Mutating a nanobody against a DUF1320 protein

The target was a DUF1320 domain-containing protein from Flavobacteriaceae.

Target sequence: MAINFQFITKDDLETRVFEQFIDESEQEDIEATEAIEKQAIALVKSKLRKRFDVGIIFSDAPYEGRDLIIWAITGIVTYRLVRRNAARKVPSDFVKEYDEVKEWLNAVRDGKENPELPLPEEVEQKLVNWGNSTNQDLYNY

Starting nanobody, numbered sequentially along the chain: EVQLVESGGGLVQAGGSLRLSCVASGITIGSHRMAWYRQPPGNERDWVATIFSDFTVYADSVKGRFTVSRDNAKNTLYLQMNSLEPEDTATYYCWDANNQIWGQGTLVTVSS

Folding the sequences together gives this model.
Amino acid sequence: MAINFQFITKDDLETRVFEQFIDESEQEDIEATEAIEKQAIALVKSKLRKRFDVGIIFSDAPYEGRDLIIWAITGIVTYRLVRRNAARKVPSDFVKEYDEVKEWLNAVRDGKENPELPLPEEVEQKLVNWGNSTNQDLYNY
Amino acid sequence: EVQLVESGGGLVQAGGSLRLSCVASGITIGSHRMAWYRQPPGNERDWVATIFSDFTVYADSVKGRFTVSRDNAKNTLYLQMNSLEPEDTATYYCWDANNQIWGQGTLVTVSS
Repeated sequence: MAINFQFITKDDLETRVFEQFIDESEQEDIEATEAIEKQAIALVKSKLRKRFDVGIIFSDAPYEGRDLIIWAITGIVTYRLVRRNAARKVPSDFVKEYDEVKEWLNAVRDGKENPELPLPEEVEQKLVNWGNSTNQDLYNY
Repeated sequence: EVQLVESGGGLVQAGGSLRLSCVASGITIGSHRMAWYRQPPGNERDWVATIFSDFTVYADSVKGRFTVSRDNAKNTLYLQMNSLEPEDTATYYCWDANNQIWGQGTLVTVSS
């Protein structure tokens, strides 16, 4: 039975982990593996939704920063797959990559990193036309 | 063998409607991330819409006019196209992101 990833591919995971190890984790619990990706997507959305159009980010639209999103999702997924195997200690490389992803996501949320990701339609409107408004509530998205 | 087969294309007047179908065989599309693309004559393939699980996203050029849905009992993805414009003329392709396969395409021609 094949893993039904919603966003990443098996090839995306193979850039981070030995293929045999991924196959072993997938075979043990397909539903848990699929849930791990779903949770990773939700976490990334939660960090990005204030600044970026998360609908477009997780679509098939072309945009420059897609590889950063794949990097973030695979970093979370590989760590959680490895950690889930109670018989194995998580190798430090996986922990380090996961920590780097979390730091990046927080930096993006906080405005300290400015990746080239799709902007919300409302931000585009602010850039074009609303320079003389006396009410600034719309500019805080 | 895994296949996606589009159908329902044809010639339609501007303002008209069509429904495209993408029937999957050799796989169950279930909750796969699926997309519609279109390739206007002489141009590159453009993204139209994505569906995964219960969530759908549309390109700005089709928002409000096109609707993606799926019928898991028939293993089929649909694209309902309303208020068609000549600029919608293209070959429409179905894409399964999980298996990274394309359908063969179905031609839609919108006349003015």

Every structure and outcome here came from computational prediction, and none was measured in an experiment.

The first step mutated the binder's Thr50 to Phe, in CDR2. The starting design had no reliable placement on the target, so the threonine had no contacts to describe. The mutation was computed to be unfavorable. The variant's placement was also uncertain, leaving no structural explanation, and the starting design remained the incumbent, the best so far.

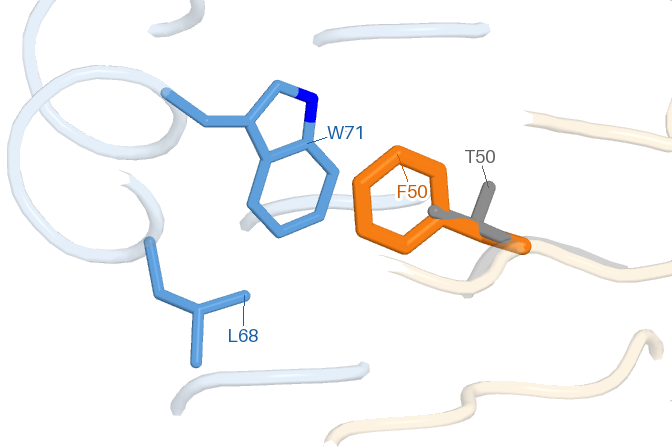
Thr50 to Phe near target Leu68 and Trp71, with the old binder laid onto the new pose, the old side chain in gray, the new one in orange and target residues in blue. Throughout, dashed lines are the polar contacts of just the one model drawn; the text counts only contacts that most of the models share.

Next, Ser53 in CDR2, likewise without known partners, was changed to His. This was predicted to be harmful and was dropped. The nanobody still lacked a dependable pose, so contacts could not say why.

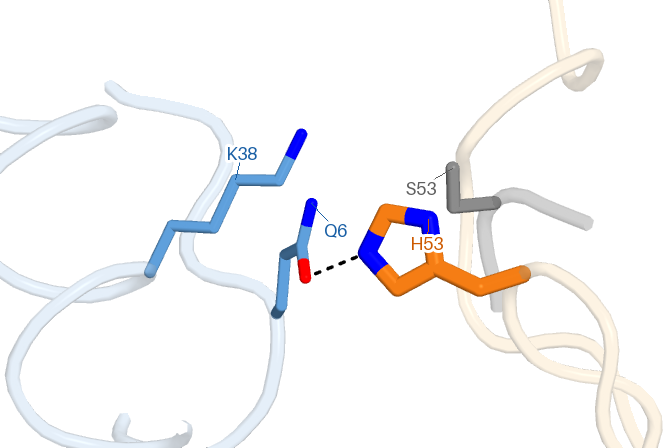
Ser53 to His, with target Gln6 and Lys38.

The third step turned to CDR3 and mutated Asn98, whose contacts were also undefined, to Tyr. The computed effect was strongly favorable, and this variant became the incumbent. The nanobody now had a credible pose, in which Tyr98 hydrogen-bonded to the backbone of target Ala2 and rested against target Asn4. The ring's broad nonpolar face probably helped anchor CDR3 on the target's N-terminal loop.

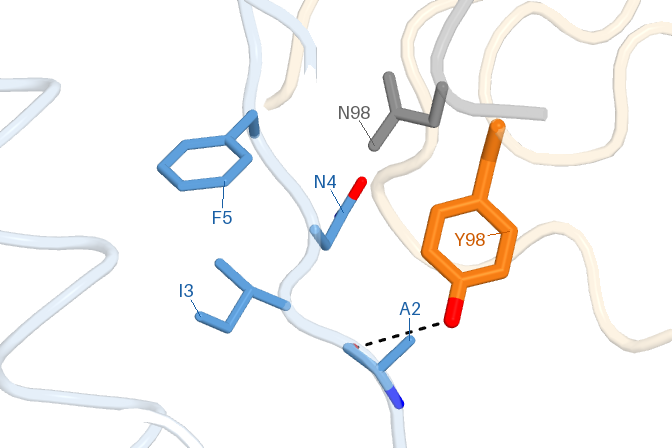
Asn98 to Tyr, with target Ala2, Ile3, Asn4 and Phe5.

Tyr98 to Arg then replaced the ring that touched target Ala2 and Asn4. It was predicted to be very harmful, so tyrosine stayed. The binding pose became uncertain again, suggesting that a flexible, charged side chain could not supply the same packing surface.

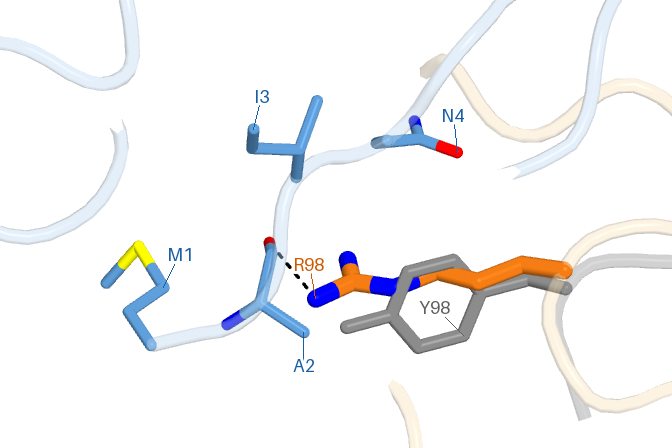
Tyr98 to Arg, with target Met1 through Asn4.

The fifth step mutated Arg33 to Lys, in CDR1. The arginine had hydrogen-bonded to the backbone of target Gln6 and formed a salt bridge with target Asp60, while lying near the similarly charged target Arg66. The swap was computed to be highly unfavorable and was rejected. No trustworthy pose remained. Lysine preserved the positive charge, so arginine's flat guanidinium group, which can donate hydrogen bonds in several directions, was probably what mattered.

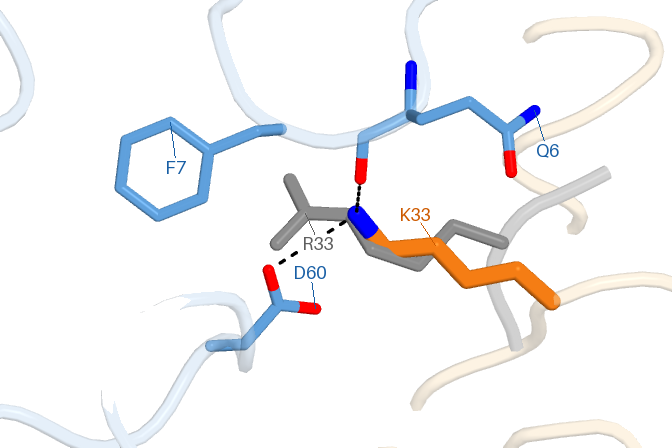
Arg33 to Lys, with target Gln6, Phe7 and Asp60.

Arg33 to Tyr came next, at the same link to target Gln6 and Asp60. The prediction was of severe harm, and arginine was retained. The variant could not be placed reliably, plausibly because a neutral ring could not pair with the aspartate's charge.

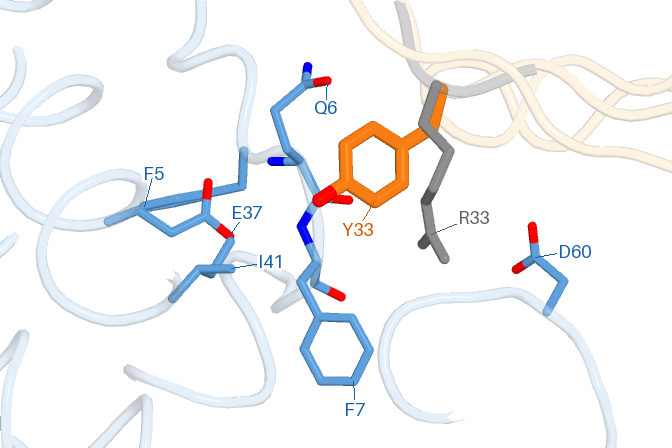
Arg33 to Tyr, laid onto the earlier design's pose, with target residues including Gln6, Phe7 and Asp60.

The seventh step changed Tyr58 to Gln, at a CDR2 position that only grazed target Ile56. This was predicted to be helpful and was carried forward. Glutamine had equally little contact with Ile56, but the binder's Ser53 now lay against target Gln6. The benefit may have come indirectly, through a small adjustment of the loop.

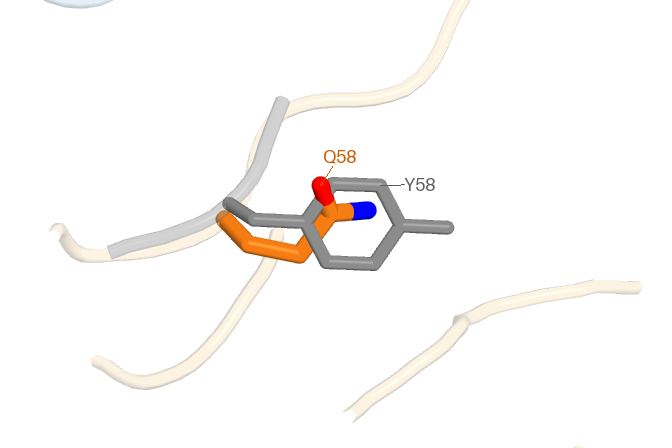
Tyr58 to Gln, with no target residue near enough to draw.

Its neighbor Val57, which nestled against target Gly55 and Ser59, was then mutated to Ser. The result was computed to be strongly unfavorable, and valine was kept. Serine merely brushed target Gly55, Ile56 and Ser59, and the pose shifted. The binder's Arg33 and Ala35 gained contacts, but its Ser31 lost hydrogen bonds to target Asn4 and Gln6. Valine's branched, nonpolar side chain had likely steadied the nanobody in a way that a small polar one could not.

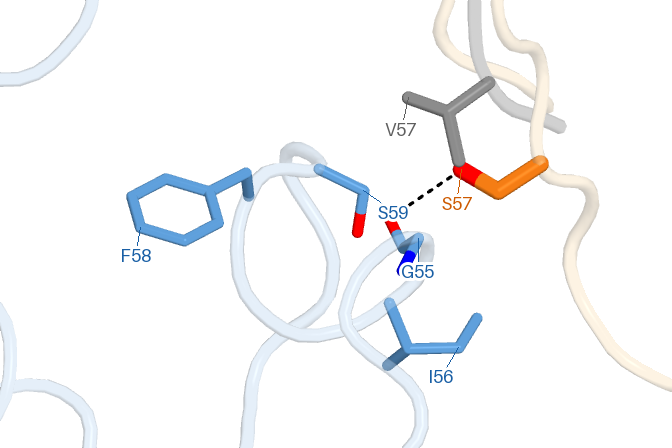
Val57 to Ser, with target Gly55, Ile56, Phe58 and Ser59.

The ninth step repeated Arg33 to Tyr in the incumbent carrying Gln58, where the arginine's contact was the salt bridge to target Asp60. It was again predicted to be very harmful and was discarded. The pose lost its definition, consistent with a need for that charge pair.

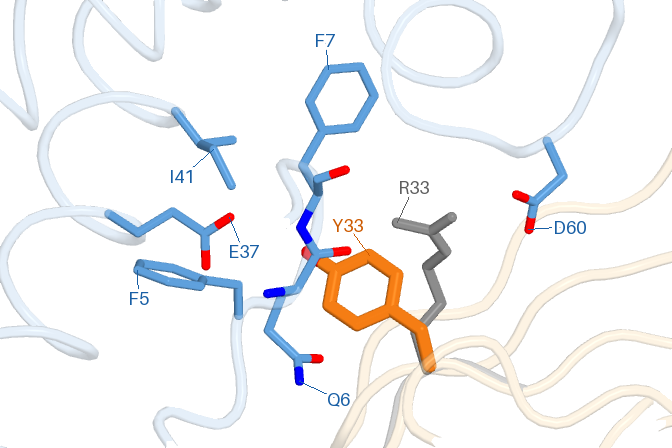
Arg33 to Tyr, overlaid on the earlier design's pose, with target residues including Phe5, Gln6, Phe7 and Asp60.

Asp54 to Gly followed, at a CDR2 residue that formed a salt bridge with target Lys38. The mutation was computed to be unfavorable by a wide margin, so the incumbent stood. Glycine made no consistent contact with the target. Elsewhere in the binder, Ser31 lost hydrogen bonds and Phe52 left target Phe58, although Arg33 and Tyr98 gained packing. The missing charge pair was a likely cause, and glycine may also have loosened the loop.

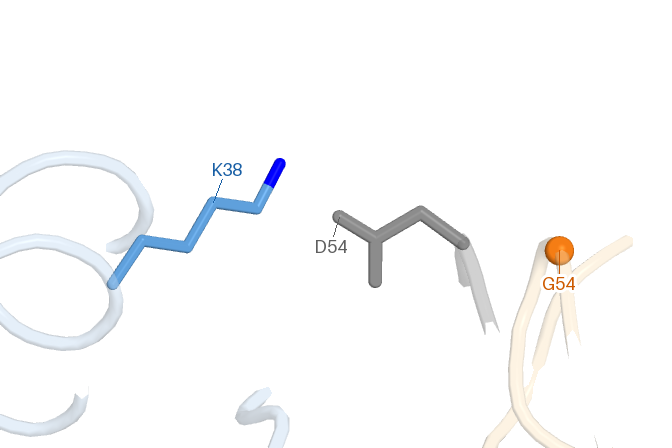
Asp54 to Gly, with target Lys38.

The eleventh step mutated Phe52 to Gly, removing a CDR2 ring that lay against target Gln6, Phe58 and Ser59. This was computed to be favorable and gave a new incumbent. Gly52 hardly reached Gln6, and the binder's Ser31, Thr50 and Ser53 gave up some contact. However, Arg33 gained a hydrogen bond from its own backbone to target Asn4 and packed against target Gln6 and Phe7. Removing the ring may have let CDR1 settle more snugly along the target's N-terminal loop.

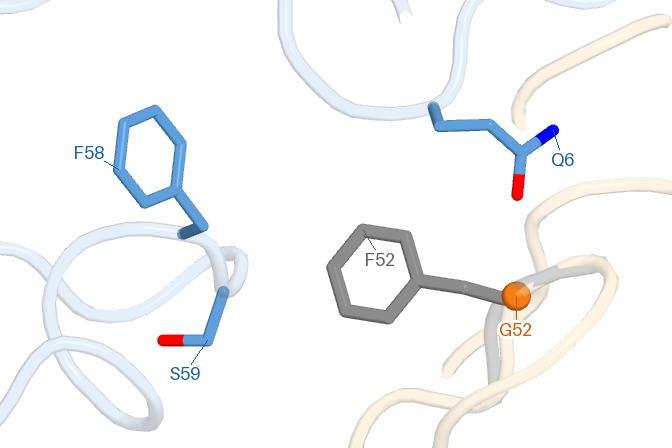
Phe52 to Gly, with target Gln6, Phe58 and Ser59.

In CDR1, His32 to Asn then altered a residue that only skimmed target Asn4. It was predicted to be harmful, and histidine remained. Asparagine touched Asn4 just as lightly, but the adjacent Arg33 lost its hydrogen bonds to target Asn4 and the backbone of target Ile8. Histidine may therefore have served mainly to position its neighbor.

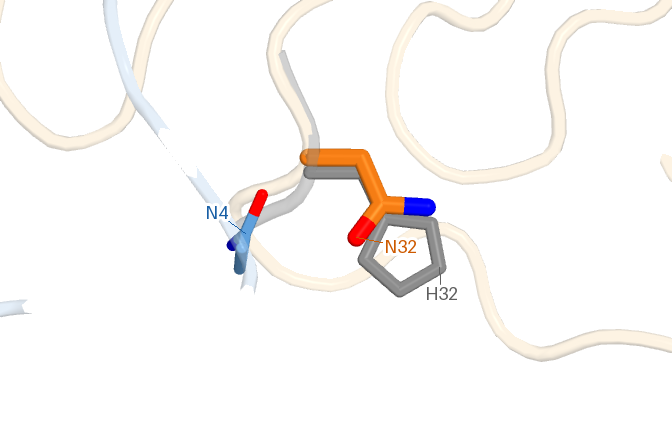
His32 to Asn, with target Asn4.

The thirteenth step changed Gly52, in faint contact with target Gln6, to Ser. The computed effect was highly unfavorable, and glycine stayed. Serine formed a hydrogen bond to Gln6, yet the binder's Arg33 lost its bonds to target Asn4 and Ile8, and Ser53 lost its bond to target Lys38. Size alone was a poor explanation, since the much larger phenylalanine had been tolerated. The new polar contact, or the loss of glycine's backbone freedom, may have drawn the surrounding residues out of alignment.

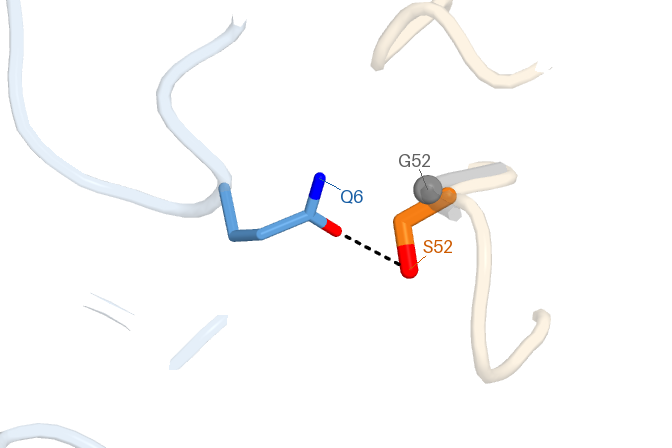
Gly52 to Ser, with target Gln6.

Arg33 to Tyr was then tried in the incumbent carrying Gly52. Here the arginine hydrogen-bonded through its backbone to target Asn4, bonded to the backbones of target Phe5, Phe7 and Ile8, leaned on Gln6 and Phe7, and paired with target Asp60. Once more the mutation was predicted to be severely harmful and was rejected. No dependable pose survived, presumably because tyrosine's lone hydroxyl could not reproduce that network.

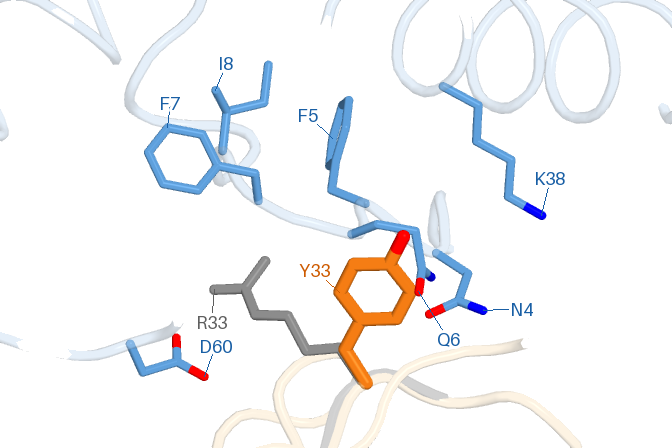
Arg33 to Tyr, placed on the earlier design's pose, with target Asn4 through Ile8, Lys38 and Asp60.

The fifteenth step mutated Gln58, which scarcely met target Ile56, to Met. This was computed to be neutral, leaving the incumbent in place. Methionine made the same glancing contact, which suggested that the earlier gain here owed more to removing tyrosine than to adding glutamine's amide.

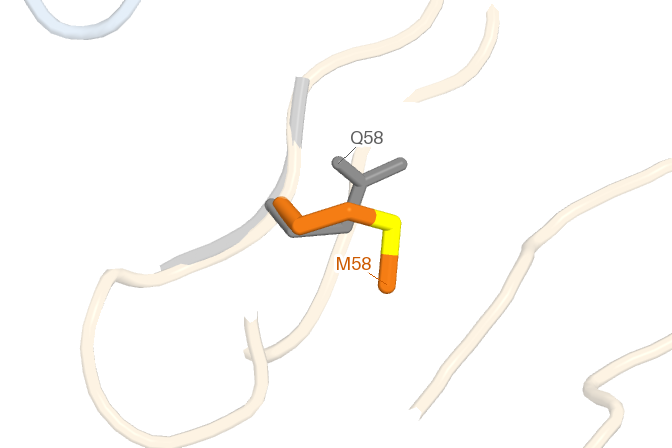
Gln58 to Met, with no target residue within drawing distance.

Tyr98 to Val replaced a residue that by now packed along target Ala2, Ile3 and Asn4 and hydrogen-bonded to the Ala2 backbone. The mutation was predicted to be harmless but brought no clear gain, so tyrosine was kept. Valine still packed against Ala2 and Asn4 without the hydrogen bond, while the binder's Val57 lost its packing against target Gly55. Taken with the asparagine and arginine variants, this implied that nonpolar packing mattered more here than the hydrogen bond.

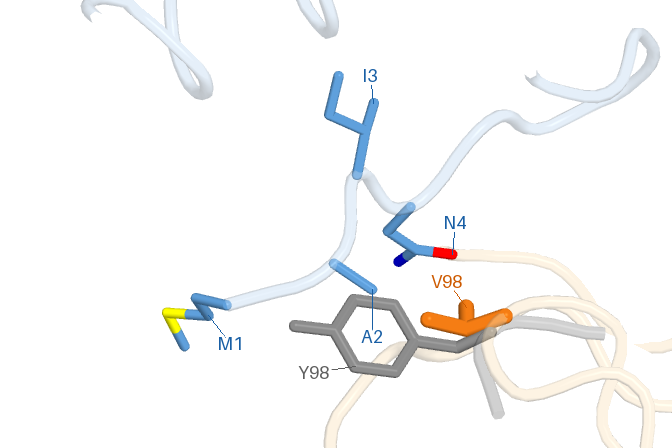
Tyr98 to Val, with target Met1 through Asn4.

The best design overall carried Phe52 to Gly, Tyr58 to Gln and Asn98 to Tyr. It was computed to be far more favorable than the start, with a confidently predicted interface.

Final sequence: EVQLVESGGGLVQAGGSLRLSCVASGITIGSHRMAWYRQPPGNERDWVATIGSDFTVQADSVKGRFTVSRDNAKNTLYLQMNSLEPEDTATYYCWDAYNQIWGQGTLVTVSS

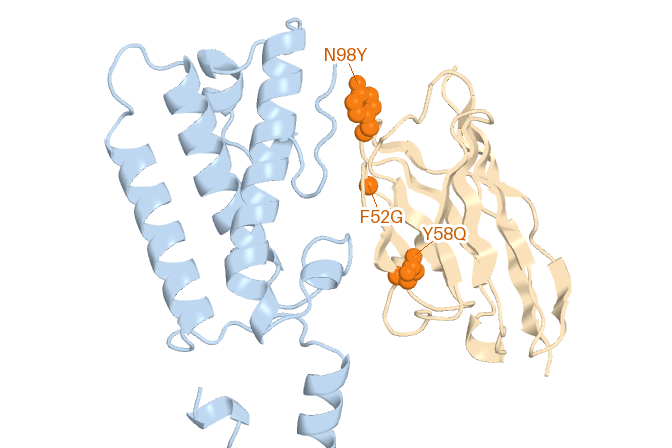
The whole final complex, with the target in pale blue, the binder in pale orange and the side chains that differ from the start as orange spheres.

The predictions favored a binder that engaged both the target's N-terminal loop, from Ala2 to Ile8, and its stretch from Gly55 to Ala61. The binder's Arg33 joined the two, combining hydrogen bonds to the target backbone with a salt bridge to target Asp60. Position 98 did best with a nonpolar packing surface, from Tyr or Val, and position 57 with the hydrophobic Val. Gly was preferred at 52, His at 32, and a flexible Gln or Met at 58, all apparently for indirect reasons. Asp was favored over Gly at 54, although in the final model it was Ser53 that bonded to target Lys38, as well as to Gln6.

In that model, the binder's Ser31 and Thr50 also hydrogen-bonded to target Asn4 and Asp60, respectively. From the framework, Trp47 covered target Ile56 and Ser59 through Ala61, and Lys63 paired with target Asp53. The binder's own Asp60 sat near target Asp53, Glu121 and Glu124, a possible repulsion that went untested.

The predictions argued against Lys or Tyr at binder position 33, Arg or Asn at 98, Ser at 52 or 57, Gly at 54 and Asn at 32. Phe at 50 and His at 53 were also disfavored, though only in a design with no reliable pose. A new local hydrogen bond did not pay when it came with a disrupted network around Arg33.